# Interface mutations in a nanobody designed against GroES

The target was the co-chaperonin GroES: MNIKPLADRVLILPAPAEEKTIGGIIIPDTAKEKPLKGEVVAVGHGTKDEEMVLKVGDTVLYGKYAGTELEVEGTKYLIMRQSDVLAILG

The starting nanobody was: QVQLVESGGSLVQPGGSLRLSCAASGRLSSNGSMGWFRQAPGKEREFVAAILLSIGATNYADSAKGRFTLSRDNTKNTVYLQMNSLKPDDTAVYYCAARQDPSLKPPPSLFEYWGQGTQVTVSS

Residues were numbered sequentially along each chain, without an antibody numbering scheme. All structures and binding effects were computational predictions, and nothing was measured experimentally.

The site combined nonpolar strand residues of GroES, including Leu13, Val41, Val72 and Tyr77, with its N-terminus and the acidic Glu39 and Glu73. In the nanobody's CDR2, Leu52 lay against target Val41, and Ile55 against target Ile3, Val72 and Tyr77. CDR3 ran past target Glu39, while CDR1 reached target Glu73 and Thr75. From the nanobody framework, Arg72 hydrogen-bonded to target Met1 and Asn2.

## The nonpolar contacts of CDR2 and CDR3

In round 1, L52I, I55M and P102Y made the modelled interface deteriorate sharply relative to the starting design. The original side chains had all made nonpolar contacts, including that of binder Pro102 with target Leu13. The variant could not be placed reliably, so neither the flexible methionine nor the bulky tyrosine could be singled out. The starting design remained the current lead.

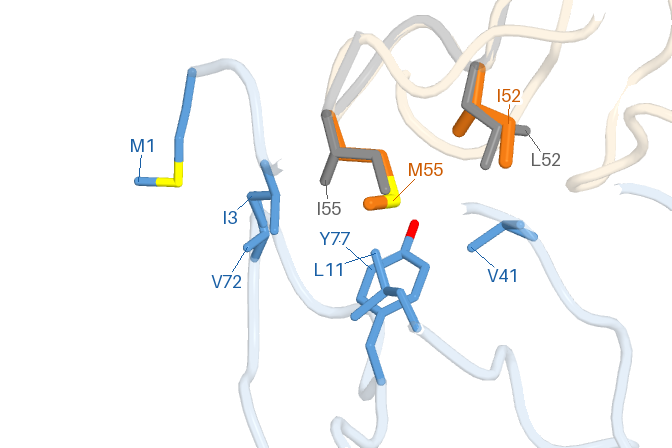
I55M and L52I are laid onto the earlier pose near target Ile3, Val41 and Tyr77, with old side chains gray, new ones orange and target residues blue. In every panel, a dashed line is a polar contact in that particular model; the text counts only contacts that most of the models share.

Round 2 combined L52S, I55L and G56R, which were expected to reduce affinity greatly. Serine removed the hydrocarbon that had met target Val41, and arginine added bulk and charge where binder Gly56 had grazed target Met1 and Asn2. Either change, or the different branching of leucine, might have mattered, but no dependable pose emerged.

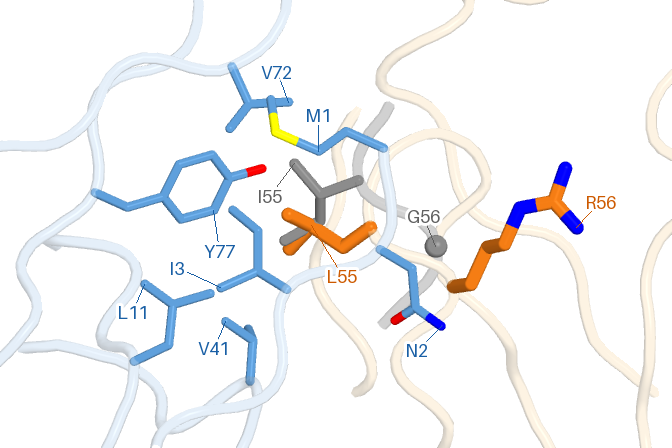
I55L and G56R are shown with target Met1, Asn2, Ile3 and Tyr77.

The round 3 pair, S33T and L104M, was predicted to be deleterious. Binder Ser33 had made no persistent contact, whereas Leu104 had touched target Val41 and Val56 and bonded through its backbone to target Glu39. Both mutations were chemically mild, and the uncertain pose offered no explanation.

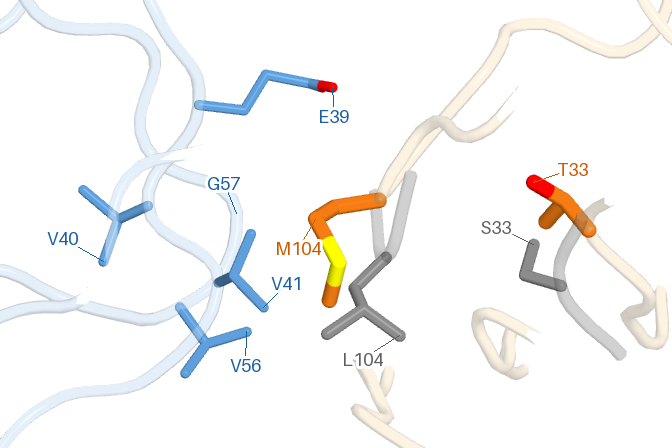
L104M and S33T are shown with target Glu39, Val41 and Val56.

I55V and L104N, in round 4, were expected to hurt severely. Valine shortened the side chain facing target Ile3, Val72 and Tyr77, and asparagine put a polar amide where leucine had met target valines. Weaker nonpolar packing in both loops was a plausible cause, although the variant's placement was unresolved.

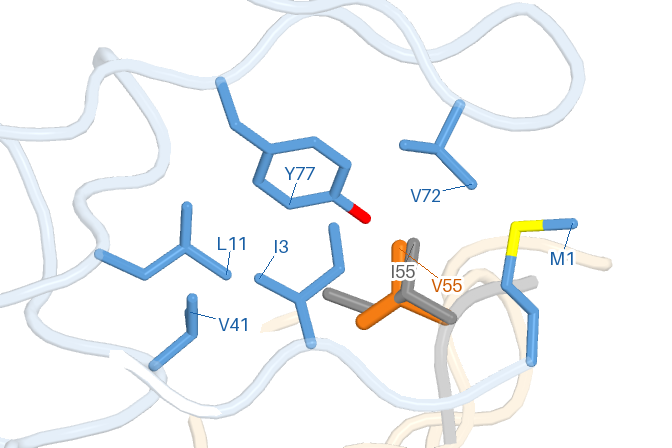
I55V is shown among target Ile3, Leu11, Val72 and Tyr77.

## The surface around target Tyr77 and Val41

With L28F, S54H and L104M in round 5, the modelled interface improved, and this variant became the current lead. Binder His54 kept the hydrogen bond that serine had made to target Tyr77 and also rested against target Val72, Thr75 and Tyr77. An imidazole ring can provide both a polar partner and a flat packing surface, which probably suited this spot. Binder Ile55 also gained a main-chain hydrogen bond with target Ile3.

Binder Phe28 made no lasting contact, and Met104 kept target Glu39 and Val41 but lost Val56. Binder Leu52 shifted from target Val41 to Tyr77, and binder Asn31 lost its bond to the target Glu73 backbone. The net gain could not be assigned to one mutation.

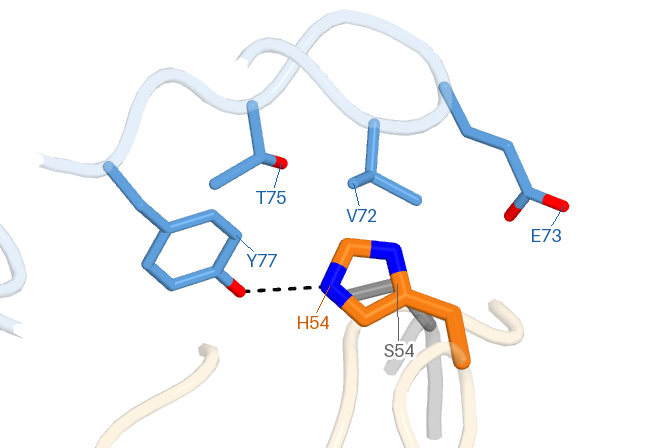
S54H is shown with target Val72, Glu73, Thr75 and Tyr77.

Round 6 introduced L52I and P107D, which were expected to enhance affinity and were carried forward. Binder Ile52 met target Val41, where leucine had been leaning on target Tyr77, suggesting that branching nearer the backbone fitted this strand. Binder position 107 had no stable contact before or after, though its contribution was not separated. The gain came despite the loss of a salt bridge between binder Lys76 and target Glu73.

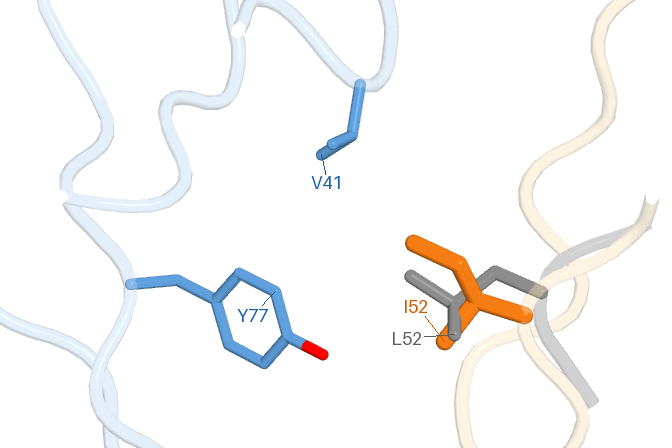
L52I is shown with target Val41 and Tyr77.

## CDR2 beside the target N-terminus

In round 7, I55L, G56T and N59Q were predicted to be strongly deleterious. Binder Leu55 kept the nonpolar neighbours of isoleucine but lost the main-chain bond to target Ile3. Binder Thr56 bonded to the target Met1 backbone, while framework Arg72 lost its bonds to target Met1 and Asn2. Binder Gln59 still met target Val56. The new hydrogen bond apparently did not make up for those lost.

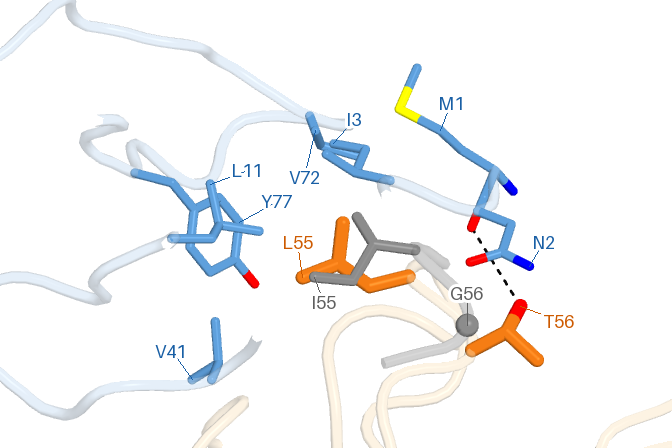
I55L and G56T are shown with target Met1, Asn2, Ile3 and Val72.

The modelled interface deteriorated greatly with I55R and M104V in round 8. No reliable pose was obtained. Arginine would have brought a charge into the nonpolar surroundings of target Ile3, Val72 and Tyr77, which is usually costly, while valine shortened the side chain that had reached target Val41.

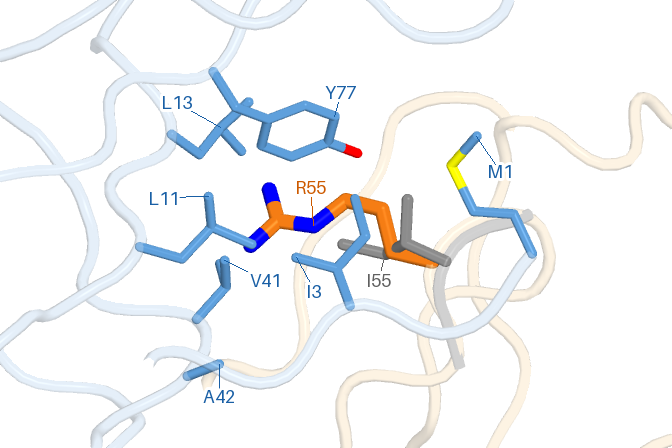
I55R is laid onto the earlier pose near target Ile3, Leu11, Val41 and Tyr77.

Round 9 paired I55F with P102I, and a large reduction in affinity was predicted. Both replacements were hydrophobic, yet the complex could not be modelled with confidence. The phenyl ring may have been too large beside target Ile3 and Tyr77, or removing proline may have loosened CDR3 where it had touched target Leu13.

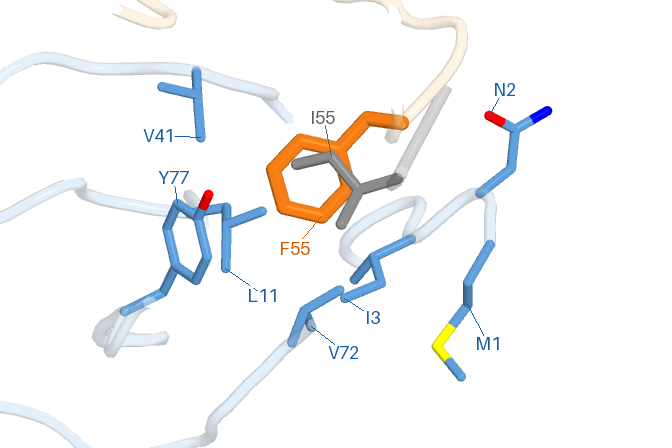
I55F is shown with target Ile3, Leu11, Val72 and Tyr77.

I55G and A57M, tried in round 10, were expected to hurt substantially. Glycine removed the side chain that had contacted target Ile3, Val72 and Tyr77, and methionine enlarged a residue that had only brushed target Val41 and Ala42. Adding hydrocarbon nearby apparently did not compensate, although the pose was too uncertain to interpret. The round 6 design remained the current lead.

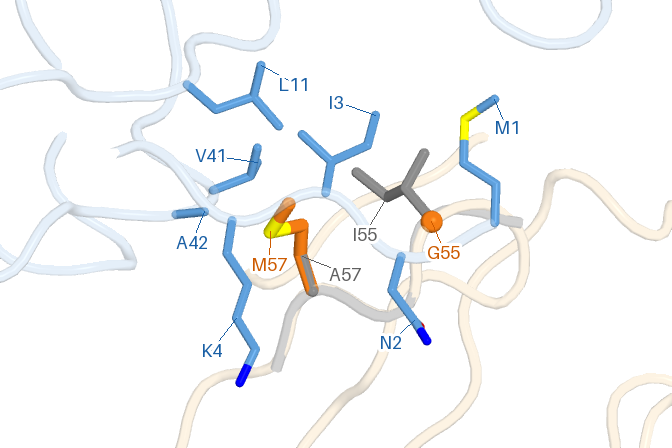
I55G and A57M are laid onto the earlier pose near target Ile3, Val41 and Ala42.

## CDR1 and the interface rim

In round 11, N31G and the reversion H54S were expected to reduce affinity. Binder Gly31 could not keep the hydrogen bond from asparagine to target Thr75. Binder Ser54 touched target Glu73, giving up the histidine's packing and its bond to target Tyr77. The result was consistent with a useful role for this edge of the site, without showing which loss mattered more.

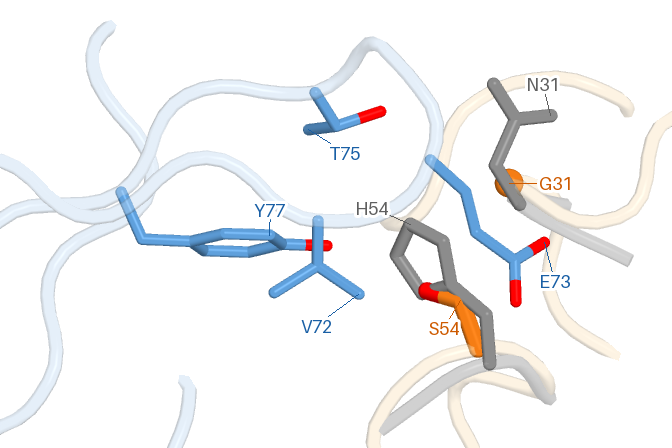
H54S and N31G are shown with target Val72, Glu73, Thr75 and Tyr77.

S33T and S109E were predicted to be beneficial in round 12, and both entered the current lead. Neither position contacted the target consistently before or after, but binder Met104 gained contact with target Val56. An indirect effect on loop shape was possible, though the contacts did not establish one. S33T and L104M, unfavourable together in round 3, now coexisted, suggesting that their effect depended on the surrounding sequence.

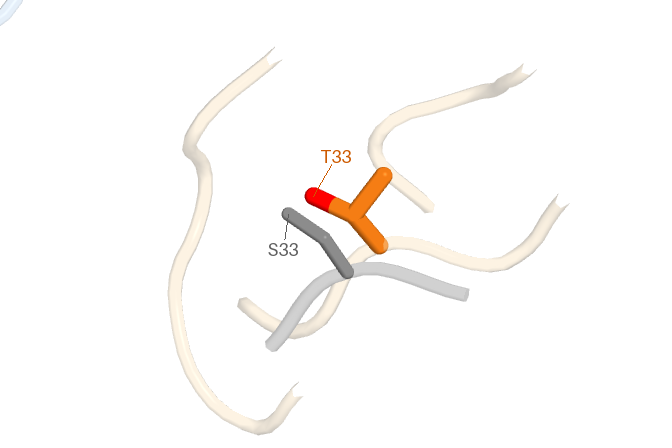
S33T is shown with no target residue close enough to be drawn.

Round 13 brought N31A, G56N and T58I, and the modelled interface deteriorated. Binder Ala31 lost the bond to target Thr75, and binder position 58 stayed at the fringe of target Val56. Binder Asn56 bonded to target Met1 and Asn2, but framework Arg72 again lost those partners, suggesting competition for the N-terminus. Binder His54 gained bonds to target Met1 and Glu73 while leaving Thr75. New hydrogen bonds thus did not guarantee a better prediction.

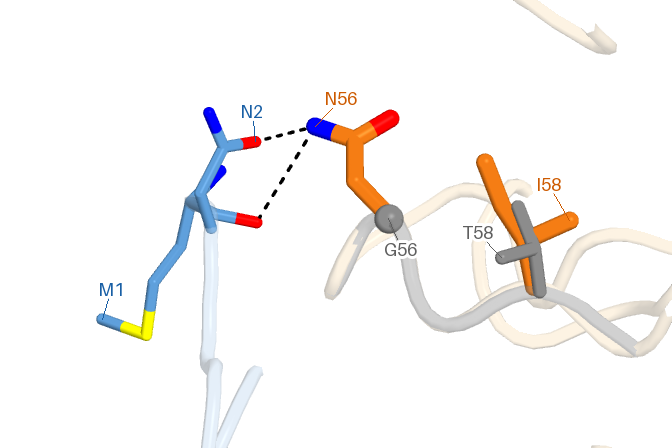
G56N and T58I are shown with target Met1 and Asn2.

## CDR3 and the region around target Glu39

D101E and E112D, in round 14, were predicted to be neutral and were not retained. Both preserved a negative charge at binder positions without sustained target contact. The bond from binder Asn31 to target Thr75 disappeared at no evident cost, so that bond alone probably did not explain rounds 11 and 13.

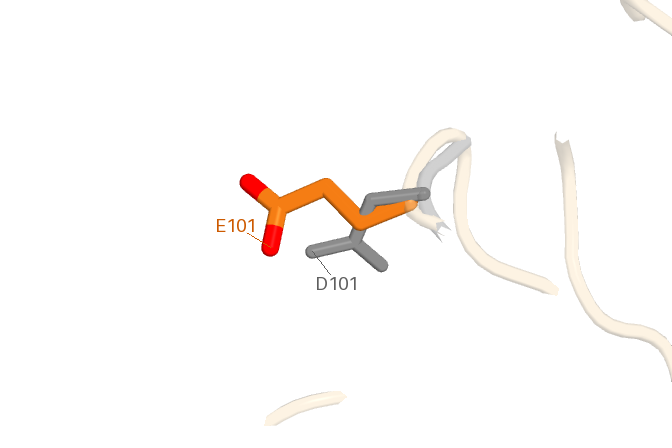
D101E is shown with no target residue within drawing range.

In round 15, S30N and K105N were expected to hurt. Binder position 30 bonded to target Glu73 with either side chain. Binder Lys105 had lain along target Glu39 and reached target Thr59 and the Gly57 backbone with hydrogen bonds, whereas asparagine kept only the main-chain bond to Glu39. The loss of lysine's reach and terminal amine was the likelier cause.

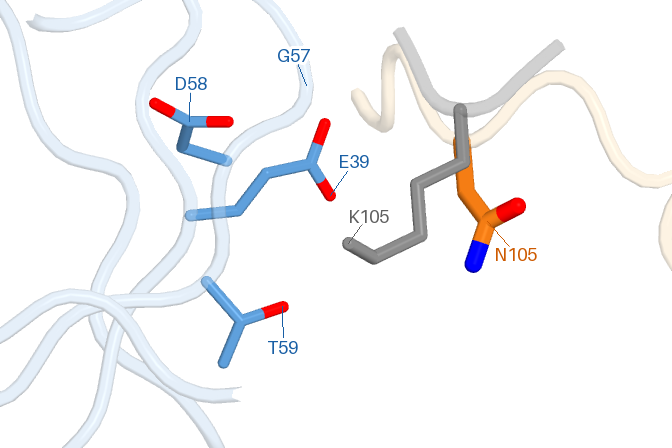
K105N is shown with target Glu39, Gly57, Asp58 and Thr59.

Round 16 combined G56L, S103Y and M104V, which were predicted to be highly deleterious. Binder Tyr103 lost the hydrogen bond from serine to target Glu39, and binder Val104 kept nonpolar contacts but lost its backbone bond to the same glutamate. Binder Leu56 touched target Asn2, and framework Arg72 released the N-terminus, although binder His54 gained a main-chain bond to target Met1. Disruption at either polar site could have contributed.

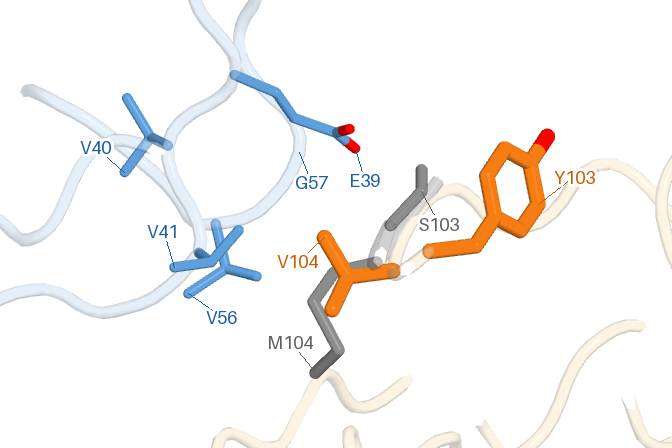
M104V and S103Y are shown with target Glu39, Val41 and Val56.

Affinity was expected to fall with N59Y and S103R in round 17. Binder Arg103 replaced the serine's hydrogen bond with a salt bridge to target Glu39 and also touched target Leu13. Binder Tyr59 stayed against target Val56, and binder Lys105 gained packing with target Gly57. These seemingly favourable contacts did not explain the decline.

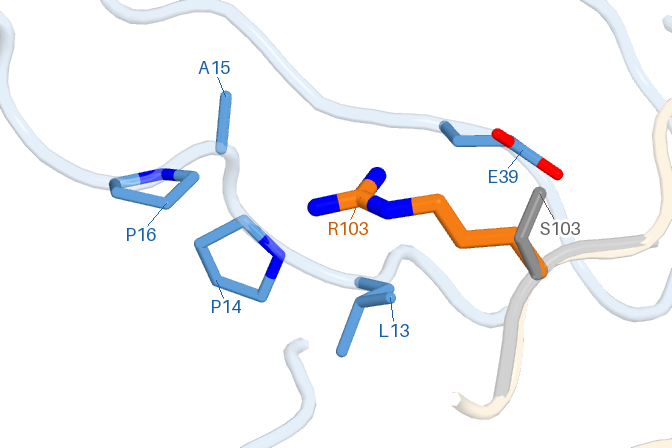
S103R is shown with target Leu13, Pro14 and Glu39.

P108E and E112D left the modelled interface essentially unchanged in round 18, and the current lead was kept. Neither binder position engaged the target before or after, so the added negative charge had no evident partner.

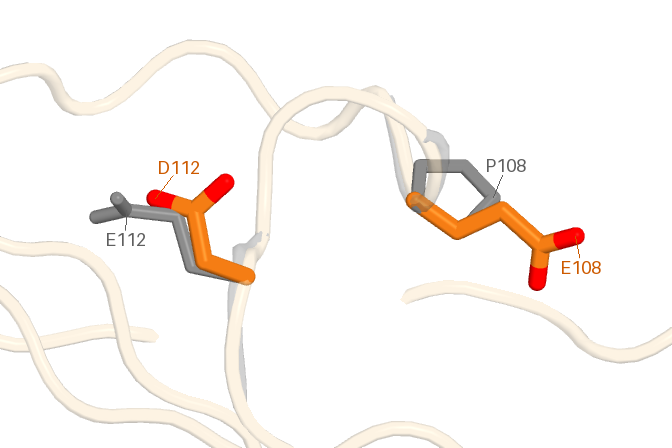
P108E and E112D are shown with no target residue near enough to be drawn.

## The interface as a whole

The best design was that of round 12: QVQLVESGGSLVQPGGSLRLSCAASGRFSSNGTMGWFRQAPGKEREFVAAIILHIGATNYADSAKGRFTLSRDNTKNTVYLQMNSLKPDDTAVYYCAARQDPSMKPDPELFEYWGQGTQVTVSS

It carried L28F, S33T, L52I, S54H, L104M, P107D and S109E. Its modelled interface was greatly improved over the start and was predicted with moderate confidence.

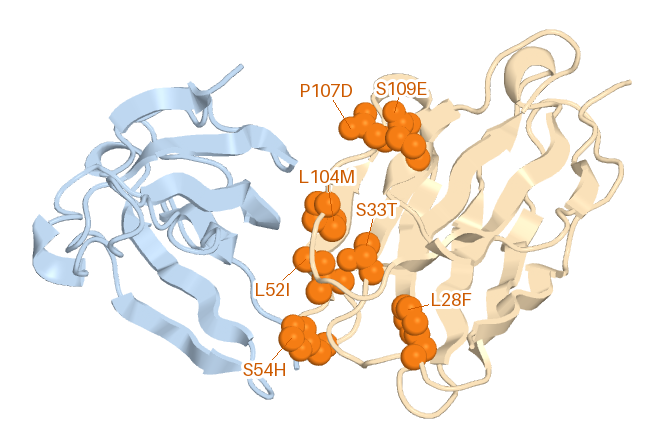
The final complex is shown with the target pale blue, the binder pale orange and side chains that differ from the start as orange spheres.

The predictions favoured a closely fitted nonpolar centre in CDR2: Ile55 against target Ile3, Val72 and Tyr77, Ile52 against target Val41, and His54 both packing and hydrogen-bonding at target Tyr77. Every variant that replaced binder Ile55 fared far worse, although each carried other mutations. Glycine was favoured at binder position 56, since every replacement with an interpretable pose coincided with framework Arg72 losing the target N-terminus.

In CDR3, the predictions favoured Pro102 beside target Leu13, a small hydrogen-bonding Ser103 at target Glu39, and a long, positively charged Lys105 reaching target Gly57 and Thr59. Binder position 104 appeared to suit a nonpolar residue such as methionine or leucine, which covered target Val41 and Val56 while keeping its backbone bond to Glu39. At the rim, polar Ser30 and Asn31 of the binder met target Glu73 and Thr75, and acidic residues were tolerated in the part of CDR3 that made no contact. Within the limits of mutations tested in groups, the predictions argued against reshaping binder Ile55, enlarging Gly56 or Ser103, shortening residues 104 or 105, and adding contacts at the expense of existing backbone hydrogen bonds.